The target is an immunity protein 52 domain-containing protein from Burkholderiales. Its site combines strands bearing hydrophobic side chains with loops rich in charged residues.

Target sequence: MTCPDYRLVCTWGARSQTAQEIAHDVMRFSSAVLEVCPALQAWHYLAPKDKLVLLPDTVDEIRLKVLRPGNGARRGVAPDLILPVGFSALLLTSKKIDAACWMGHTGSDGGGLGSRVAINCPRRGDLAQVMTEPDMMERLFRIMVEVWQPDWARVSHTDMSDPEYAFPVHWMLYGREPLPPGLVLPDGVEVHGLTGAAGEVLAPGQYFVTTPGERFLYSHPEHKARCEALKRVLREAGWLPPVPAWA

Starting minibinder: KTLEFIIDLLIEFDGYDPDVLEKIIEKYGFDPKMSARDAREPLKKKADKEDDISLNLLLSAFEFFFF

Backbone model:
Amino acid sequence: MTCPDYRLVCTWGARSQTAQEIAHDVMRFSSAVLEVCPALQAWHYLAPKDKLVLLPDTVDEIRLKVLRPGNGARRGVAPDLILPVGFSALLLTSKKIDAACWMGHTGSDGGGLGSRVAINCPRRGDLAQVMTEPDMMERLFRIMVEVWQPDWARVSHTDMSDPEYAFPVHWMLYGREPLPPGLVLPDGVEVHGLTGAAGEVLAPGQYFVTTPGERFLYSHPEHKARCEALKRVLREAGWLPPVPAWA
Amino acid sequence: KTLEFIIDLLIEFDGYDPDVLEKIIEKYGFDPKMSARDAREPLKKKADKEDDISLNLLLSAFEFFFF
Repeated sequence: MTCPDYRLVCTWGARSQTAQEIAHDVMRFSSAVLEVCPALQAWHYLAPKDKLVLLPDTVDEIRLKVLRPGNGARRGVAPDLILPVGFSALLLTSKKIDAACWMGHTGSDGGGLGSRVAINCPRRGDLAQVMTEPDMMERLFRIMVEVWQPDWARVSHTDMSDPEYAFPVHWMLYGREPLPPGLVLPDGVEVHGLTGAAGEVLAPGQYFVTTPGERFLYSHPEHKARCEALKRVLREAGWLPPVPAWA
Repeated sequence: KTLEFIIDLLIEFDGYDPDVLEKIIEKYGFDPKMSARDAREPLKKKADKEDDISLNLLLSAFEFFFF
């Protein structure tokens, strides 16, 4: 069975980070995700000649072996895509078509792309089924927000019929800014804070789940109606910016 | 932004071997001058049909920069 191409994406604006800080976050991320989703088995990075090597378990080795400095200027890439130089990394669970992939470009000073990290879920195979189970997806999403402390995060899939495909409001949406008081959400949409088991705040703001308990598909009429209603409510409240601001 | 431009970004981003990416373009007949937006669906169709890890990594990285 083939799943939609679900992605868990975190984005943020300008943020000065050292390679040591980023490597520490990569280590924390990888450990936390493997704990909640053992089906992932292990994360690896690509060494020269496309060799998969197990992700090191120390910050220093991750910094030295896994992180790459960004280098748009070296390749003649247009300034509107990569500026200034940040750090990037790629992790894979295996070299198989059914692997999960994590990608990150972080530590930039607010260049064209900004900072972001994402998990691309596999589209088929047993891992795809495990990762995309609604409860598992939400657990993975919470880890992404907790570790990466983004301005925005989402769980979405690609559907080019969505006119706002560049910043979709699909399955889950996180924003760090508080909602205005008295906001009424569409029926069936959940809203949650990022709180731990003891009530501690793990990240500011809140996230929405548009299809609790089931996989989101934009082509599904009820799912589409619900995410479009949520988007309208959030935009009219001034919390979600107008469409052109996301590019 | 062209497919060629995105591929150059991916080479910088994760240290992909340029020869591997060039061979993918040749093997599957992609036009490096086509727009990145227009390349998306053909790339996804090939990635869904082929058991080629380099093609699937290219798709994953390509989608990272668009979404």

All structures and outcomes here are computed predictions, not assay results. Each variant is made from the parent, the best design so far, and every mutation is in the binder.

## Variant 1: Helices 1 and 4

The F5→H + I53→K + L59→E + F64→L variant is predicted to bind less strongly than the parent. It gives up much hydrophobic bulk, but neither design docks reliably, so contacts cannot explain the loss.

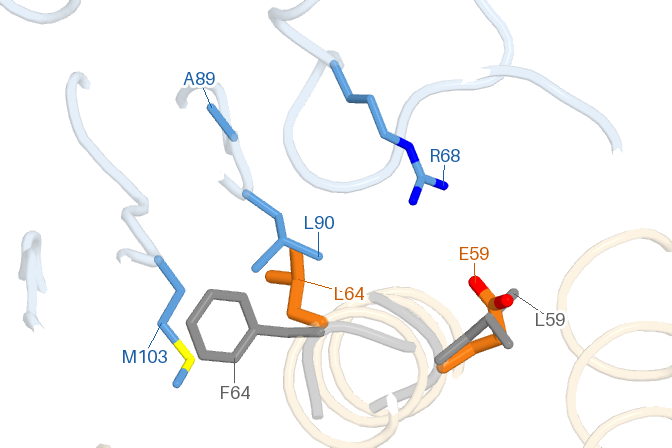
F64→L and L59→E near target R68, L90 and M103, with old side chains overlaid in gray, new ones orange and target residues blue. Here and below, any dashes link polar atoms that lie close in one sampled model; the text counts only contacts that most of the models share.

## Variant 2: Tryptophan and lysines

The binder bearing L57→W + E63→K + F65→K is expected to stick worse than the parent. Helix 4 becomes more positive, though its placement remains uncertain.

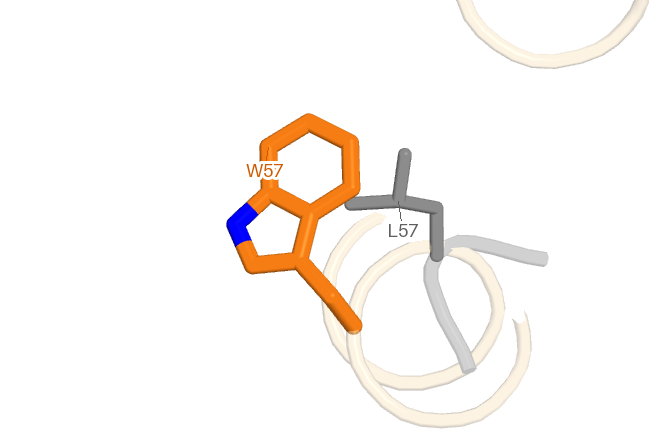
Overlay of L57→W, with no target residue close enough to draw.

## Variant 3: The C-terminal region

Against the target, I53→K + S60→D + F67→V performs worse than the parent in the prediction. Both variants with K53 have now lost, though neither isolates it.

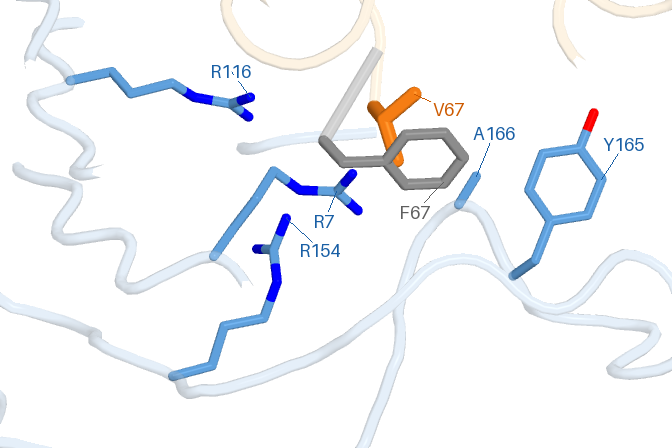
F67→V near target R7, R154 and Y165.

## Variant 4: Glycine and aspartate

It seems from the model that V20→G + F64→D weakens binding. No contacts can be trusted, but glycine may loosen helix 2, and aspartate replaces a large hydrophobic ring.

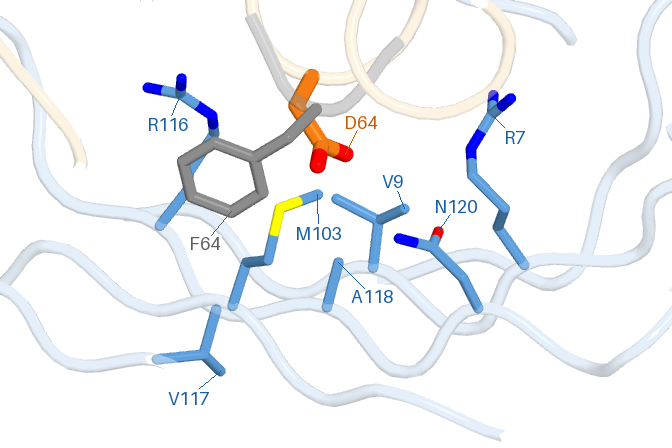
F64→D near target M103, R116 and A118.

## Variant 5: Reversing charges

The binder bearing E12→R + R37→E is predicted to hold on less well than the parent. Net charge is unchanged, and without a settled pose the cause is unclear.

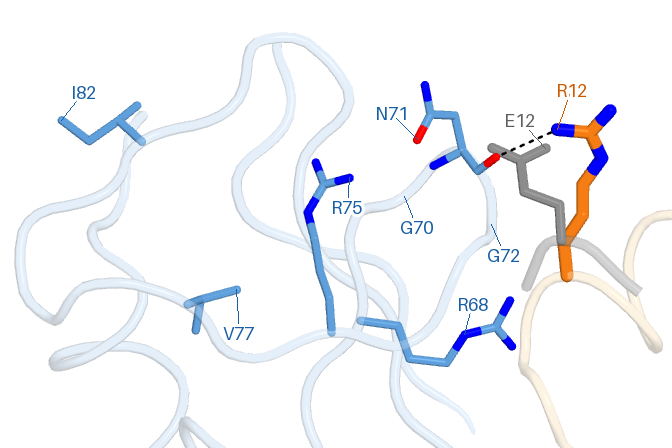
E12→R near target R68, N71 and R75.

## Variant 6: Positions 11, 12 and 57

I11→Y + E12→Q + L57→M fares worse than the parent in the model. Again no dependable interface emerges, and the starting design remains the parent.

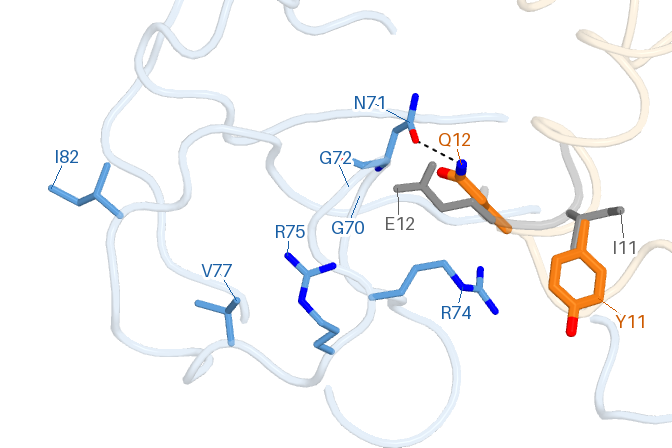
I11→Y and E12→Q near target N71, R74 and R75.

## Variant 7: Positions 7, 53 and 56

The I7→Q + I53→L + N56→R variant is predicted to bind more strongly and becomes the parent. A defined pose appears: binder L53 rests against target D50 and K95, while binder R56 meets target I97 and hydrogen-bonds to the backbone of K95 and K96. Since Q7 has no lasting contact, helix 4 plausibly supplies the anchor.

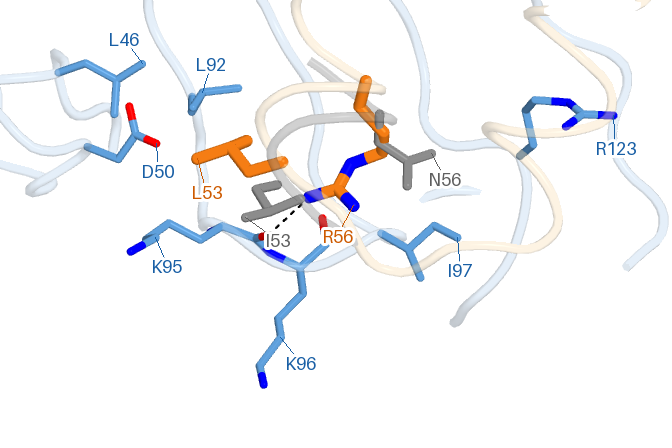
I53→L and N56→R near target D50, K95, K96 and I97.

## Variant 8: Positions 1, 13 and 40

The binder bearing K1→V + F13→Y + R40→L is expected to stick about as well as the parent, which stays. Residue 13 leaves target S88, A89, L90 and M103 for H105. Residue 40 exchanges a salt bridge to target D5 and a hydrogen bond to T158 for packing against M160. These trades may cancel.

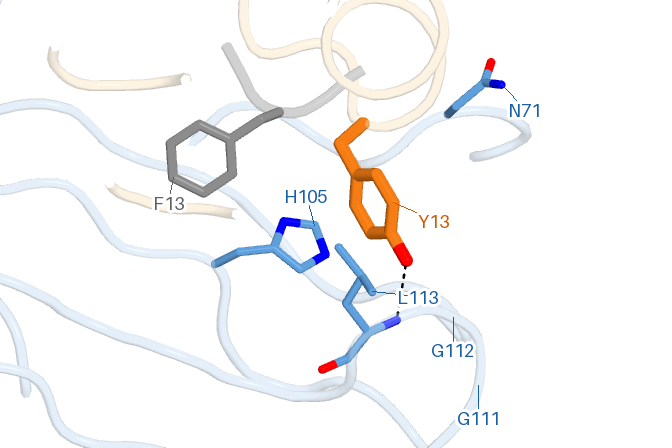
Overlay of F13→Y near target N71, H105 and L113.

## Variant 9: Positions 12, 14 and 57

Against the target, E12→W + D14→E + L57→M is predicted to perform far worse than the parent, and the defined pose disappears. Binder E12 and D14 only grazed the target, while L57 lay against target L90. Crowding along helix 1 or disturbed leucine packing could be responsible.

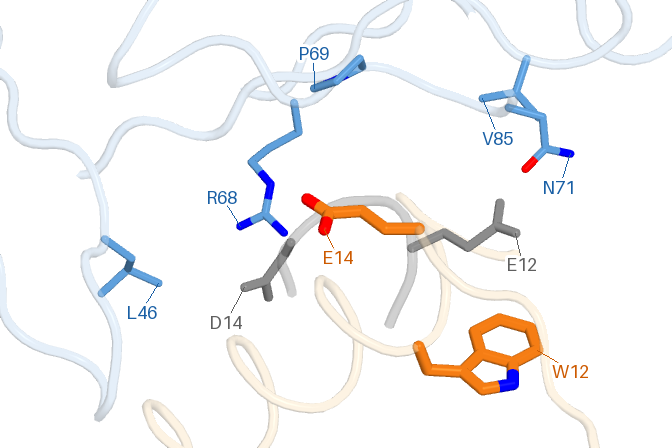
E12→W and D14→E laid onto the parent's pose, near target L46, R68 and N71.

## Variant 10: Valine and phenylalanine

It seems from the model that I11→V + R40→F strengthens binding, and both mutations are kept. V11 gains contact with target R68. F40 gives up arginine's polar bonds and lies against target T158 and M160, where methionine offers a ring a suitable surface. The pose shifts, bringing binder L3 onto target L46 and D50. L40 had the same partners without a net gain, so reaching M160 may not be the whole explanation.

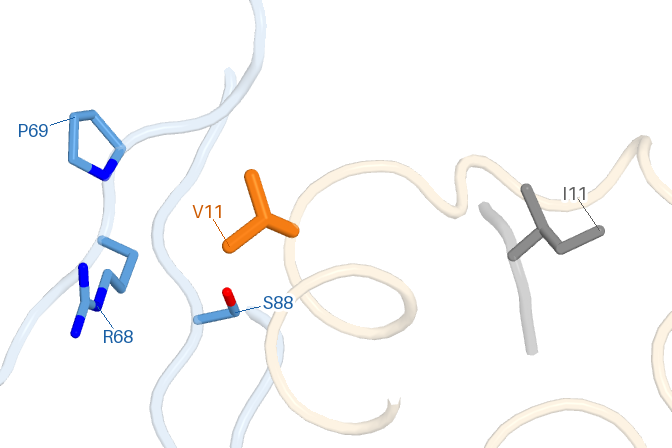
Overlay of I11→V near target R68, P69 and S88.

## Variant 11: Longer side chains

The binder bearing Q7→R + D14→E + D48→E is predicted to stick worse than the parent. Binder Q7, by now hydrogen-bonded to the backbone of target L46, gives way to an arginine with no stable partner. Residue 48 loses its salt bridge to target R123, and binder L3 loses contacts as the pose moves. New packing between E14 and target L90 apparently cannot compensate.

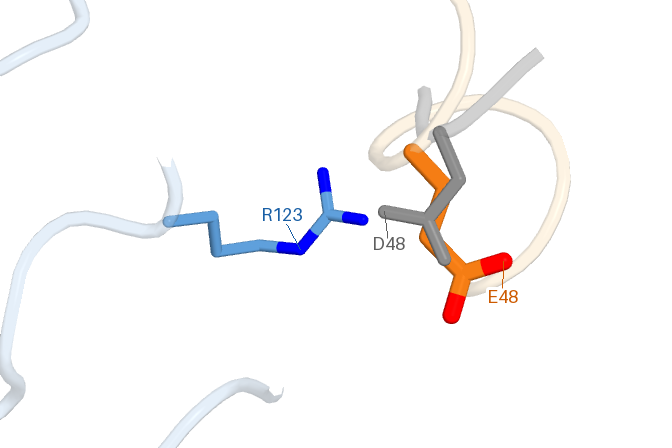
Overlay of D48→E beside target R123.

## Variant 12: Isoleucine and lysine

L10→I + E63→K performs worse than the parent in the prediction. K63 turns a repulsion with target D5 into a salt bridge, but binder K44 loses its own bridge to D5. Residue 10 also loses target L90 and a backbone hydrogen bond to H105. A new charge pair may simply displace an existing one.

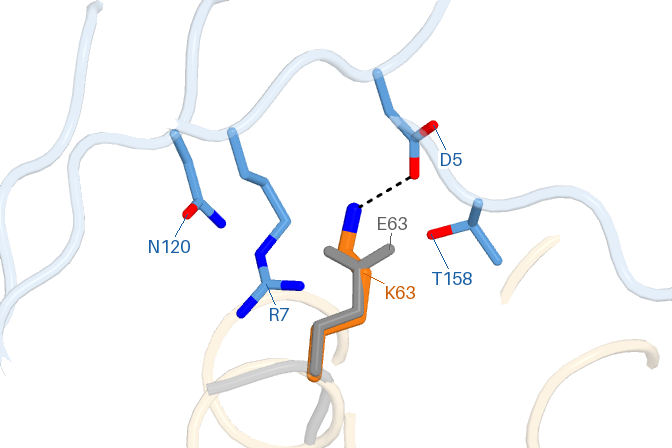
E63→K near target D5, R7 and T158.

## Variant 13: Changes across three helices

The Q7→P + A36→I + D48→E + E63→S variant is computed to bind less strongly than the parent. Proline cannot donate glutamine's hydrogen bond to target L46 and may distort helix 1, where L3 again loses contacts. S63 drops the hydrogen bond to target T158. E48 keeps its salt bridge this time, and I36 finds no regular partner.

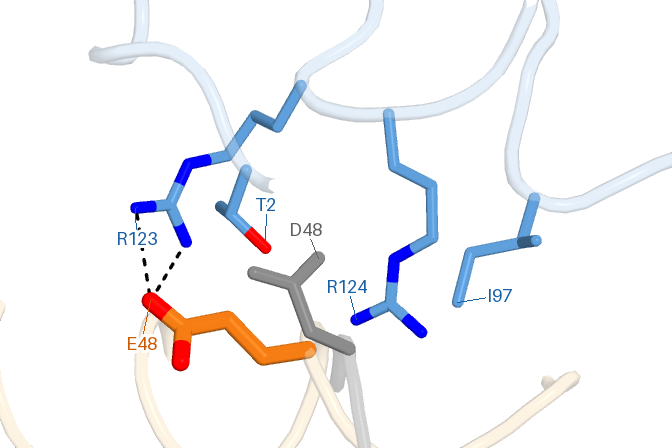
D48→E near target R123 and R124.

## Variant 14: Asparagine and rings

The binder bearing E4→N + P18→F + A36→P + R37→F is expected to stick better and becomes the parent. N4 removes a negative charge beside target D50 and hydrogen-bonds to the backbone of A47, K49 and D50, a likely source of the gain. F37 keeps arginine's packing against target M160 and Y165 without its hydrogen bond. F18 and P36 make no persistent contact.

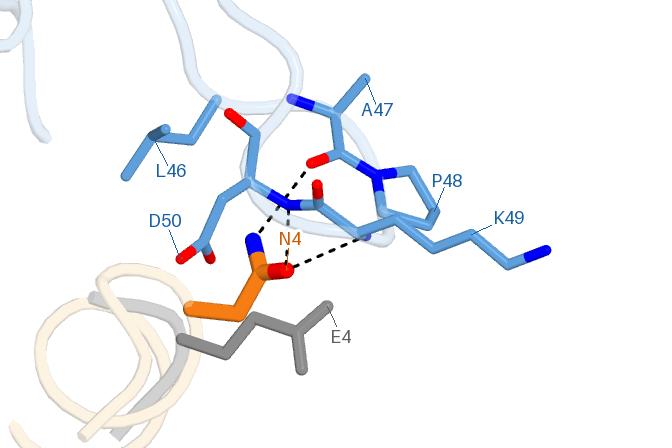
E4→N near target A47, K49 and D50.

## Variant 15: Phenylalanine and histidine

Against the target, Q7→F + F37→H is predicted to perform far worse than the parent. H37 retains its partners, which points toward position 7. Phenylalanine cannot make the hydrogen bond to target L46, and nearby links also fail: binder N4 loses bonds to the target backbone, and binder D8 its salt bridge to target R68.

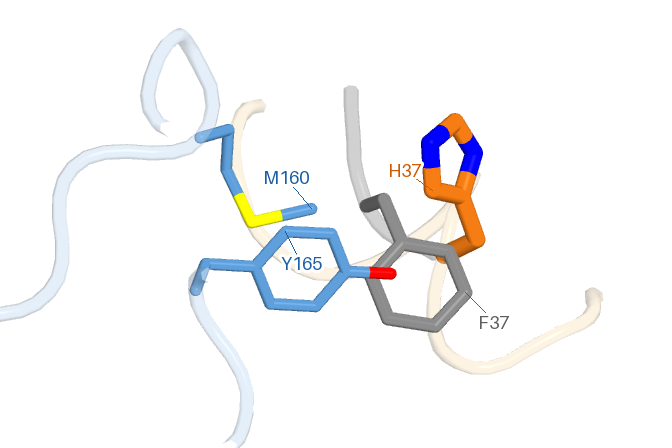
F37→H beside target M160 and Y165.

## Variant 16: Positions 10, 14 and 60

It seems from the model that L10→F + D14→G + S60→M binds more strongly than the parent, and it is kept. F10 leaves target L90 and covers S88, M103 and G104. M60 trades serine's hydrogen bond to target N120 for packing against C101, M103 and N120. G14 forms a backbone hydrogen bond to target H105. Larger hydrophobic side chains probably cover the strands better, while glycine may allow a closer approach.

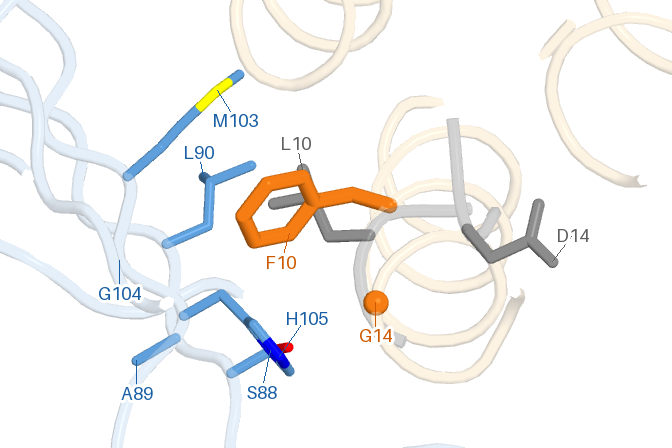
L10→F and D14→G near target S88, M103, G104 and H105.

## What the target wants

Variant 16 is the best design, predicted to bind far better than the start, with a confidently modelled interface. It combines the mutations of variants 7, 10, 14 and 16.

Final sequence: KTLNFIQDLFVEFGGYDFDVLEKIIEKYGFDPKMSPFDAFEPLKKKADKEDDLSLRLLLMAFEFFFF

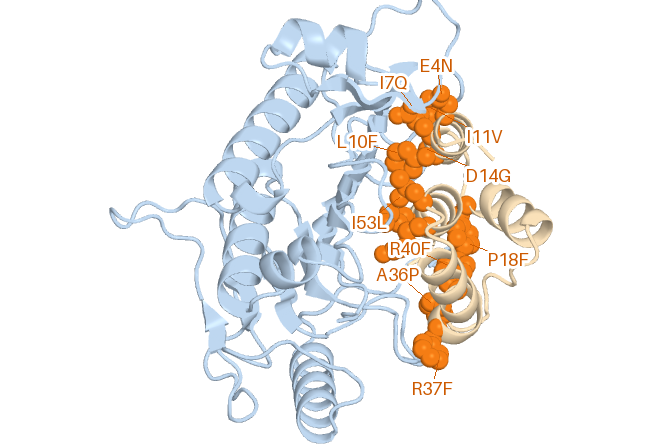
The final complex, with the target pale blue, the binder pale orange and side chains that differ from the start as orange spheres.

Because mutations always came in groups, individual preferences are inferences. The predictions favor hydrophobic cover for the target's strands: binder F10, M60 and F64 around target M103, and binder L57 on target L90, with a small residue at binder position 14. They also favor phenylalanine at binder position 37, against target M160.

Around this core, they favor neutral amides at binder positions 4 and 7, bonding to the target backbone from L46 to D50, with binder L3 packed alongside. Binder L53 and R56 hold the target's K95–I97 loop. Charges pair up as well: binder D8 with target R68, binder D48 with target R123, and binder K44 and R56 with target D5.

The predictions argue most clearly against replacing Q7. Variants that enlarge binder residues 14 or 48, put lysine at 53, or replace E12, L57, E63 or F64 also fare worse, even when they relieve an apparent charge repulsion.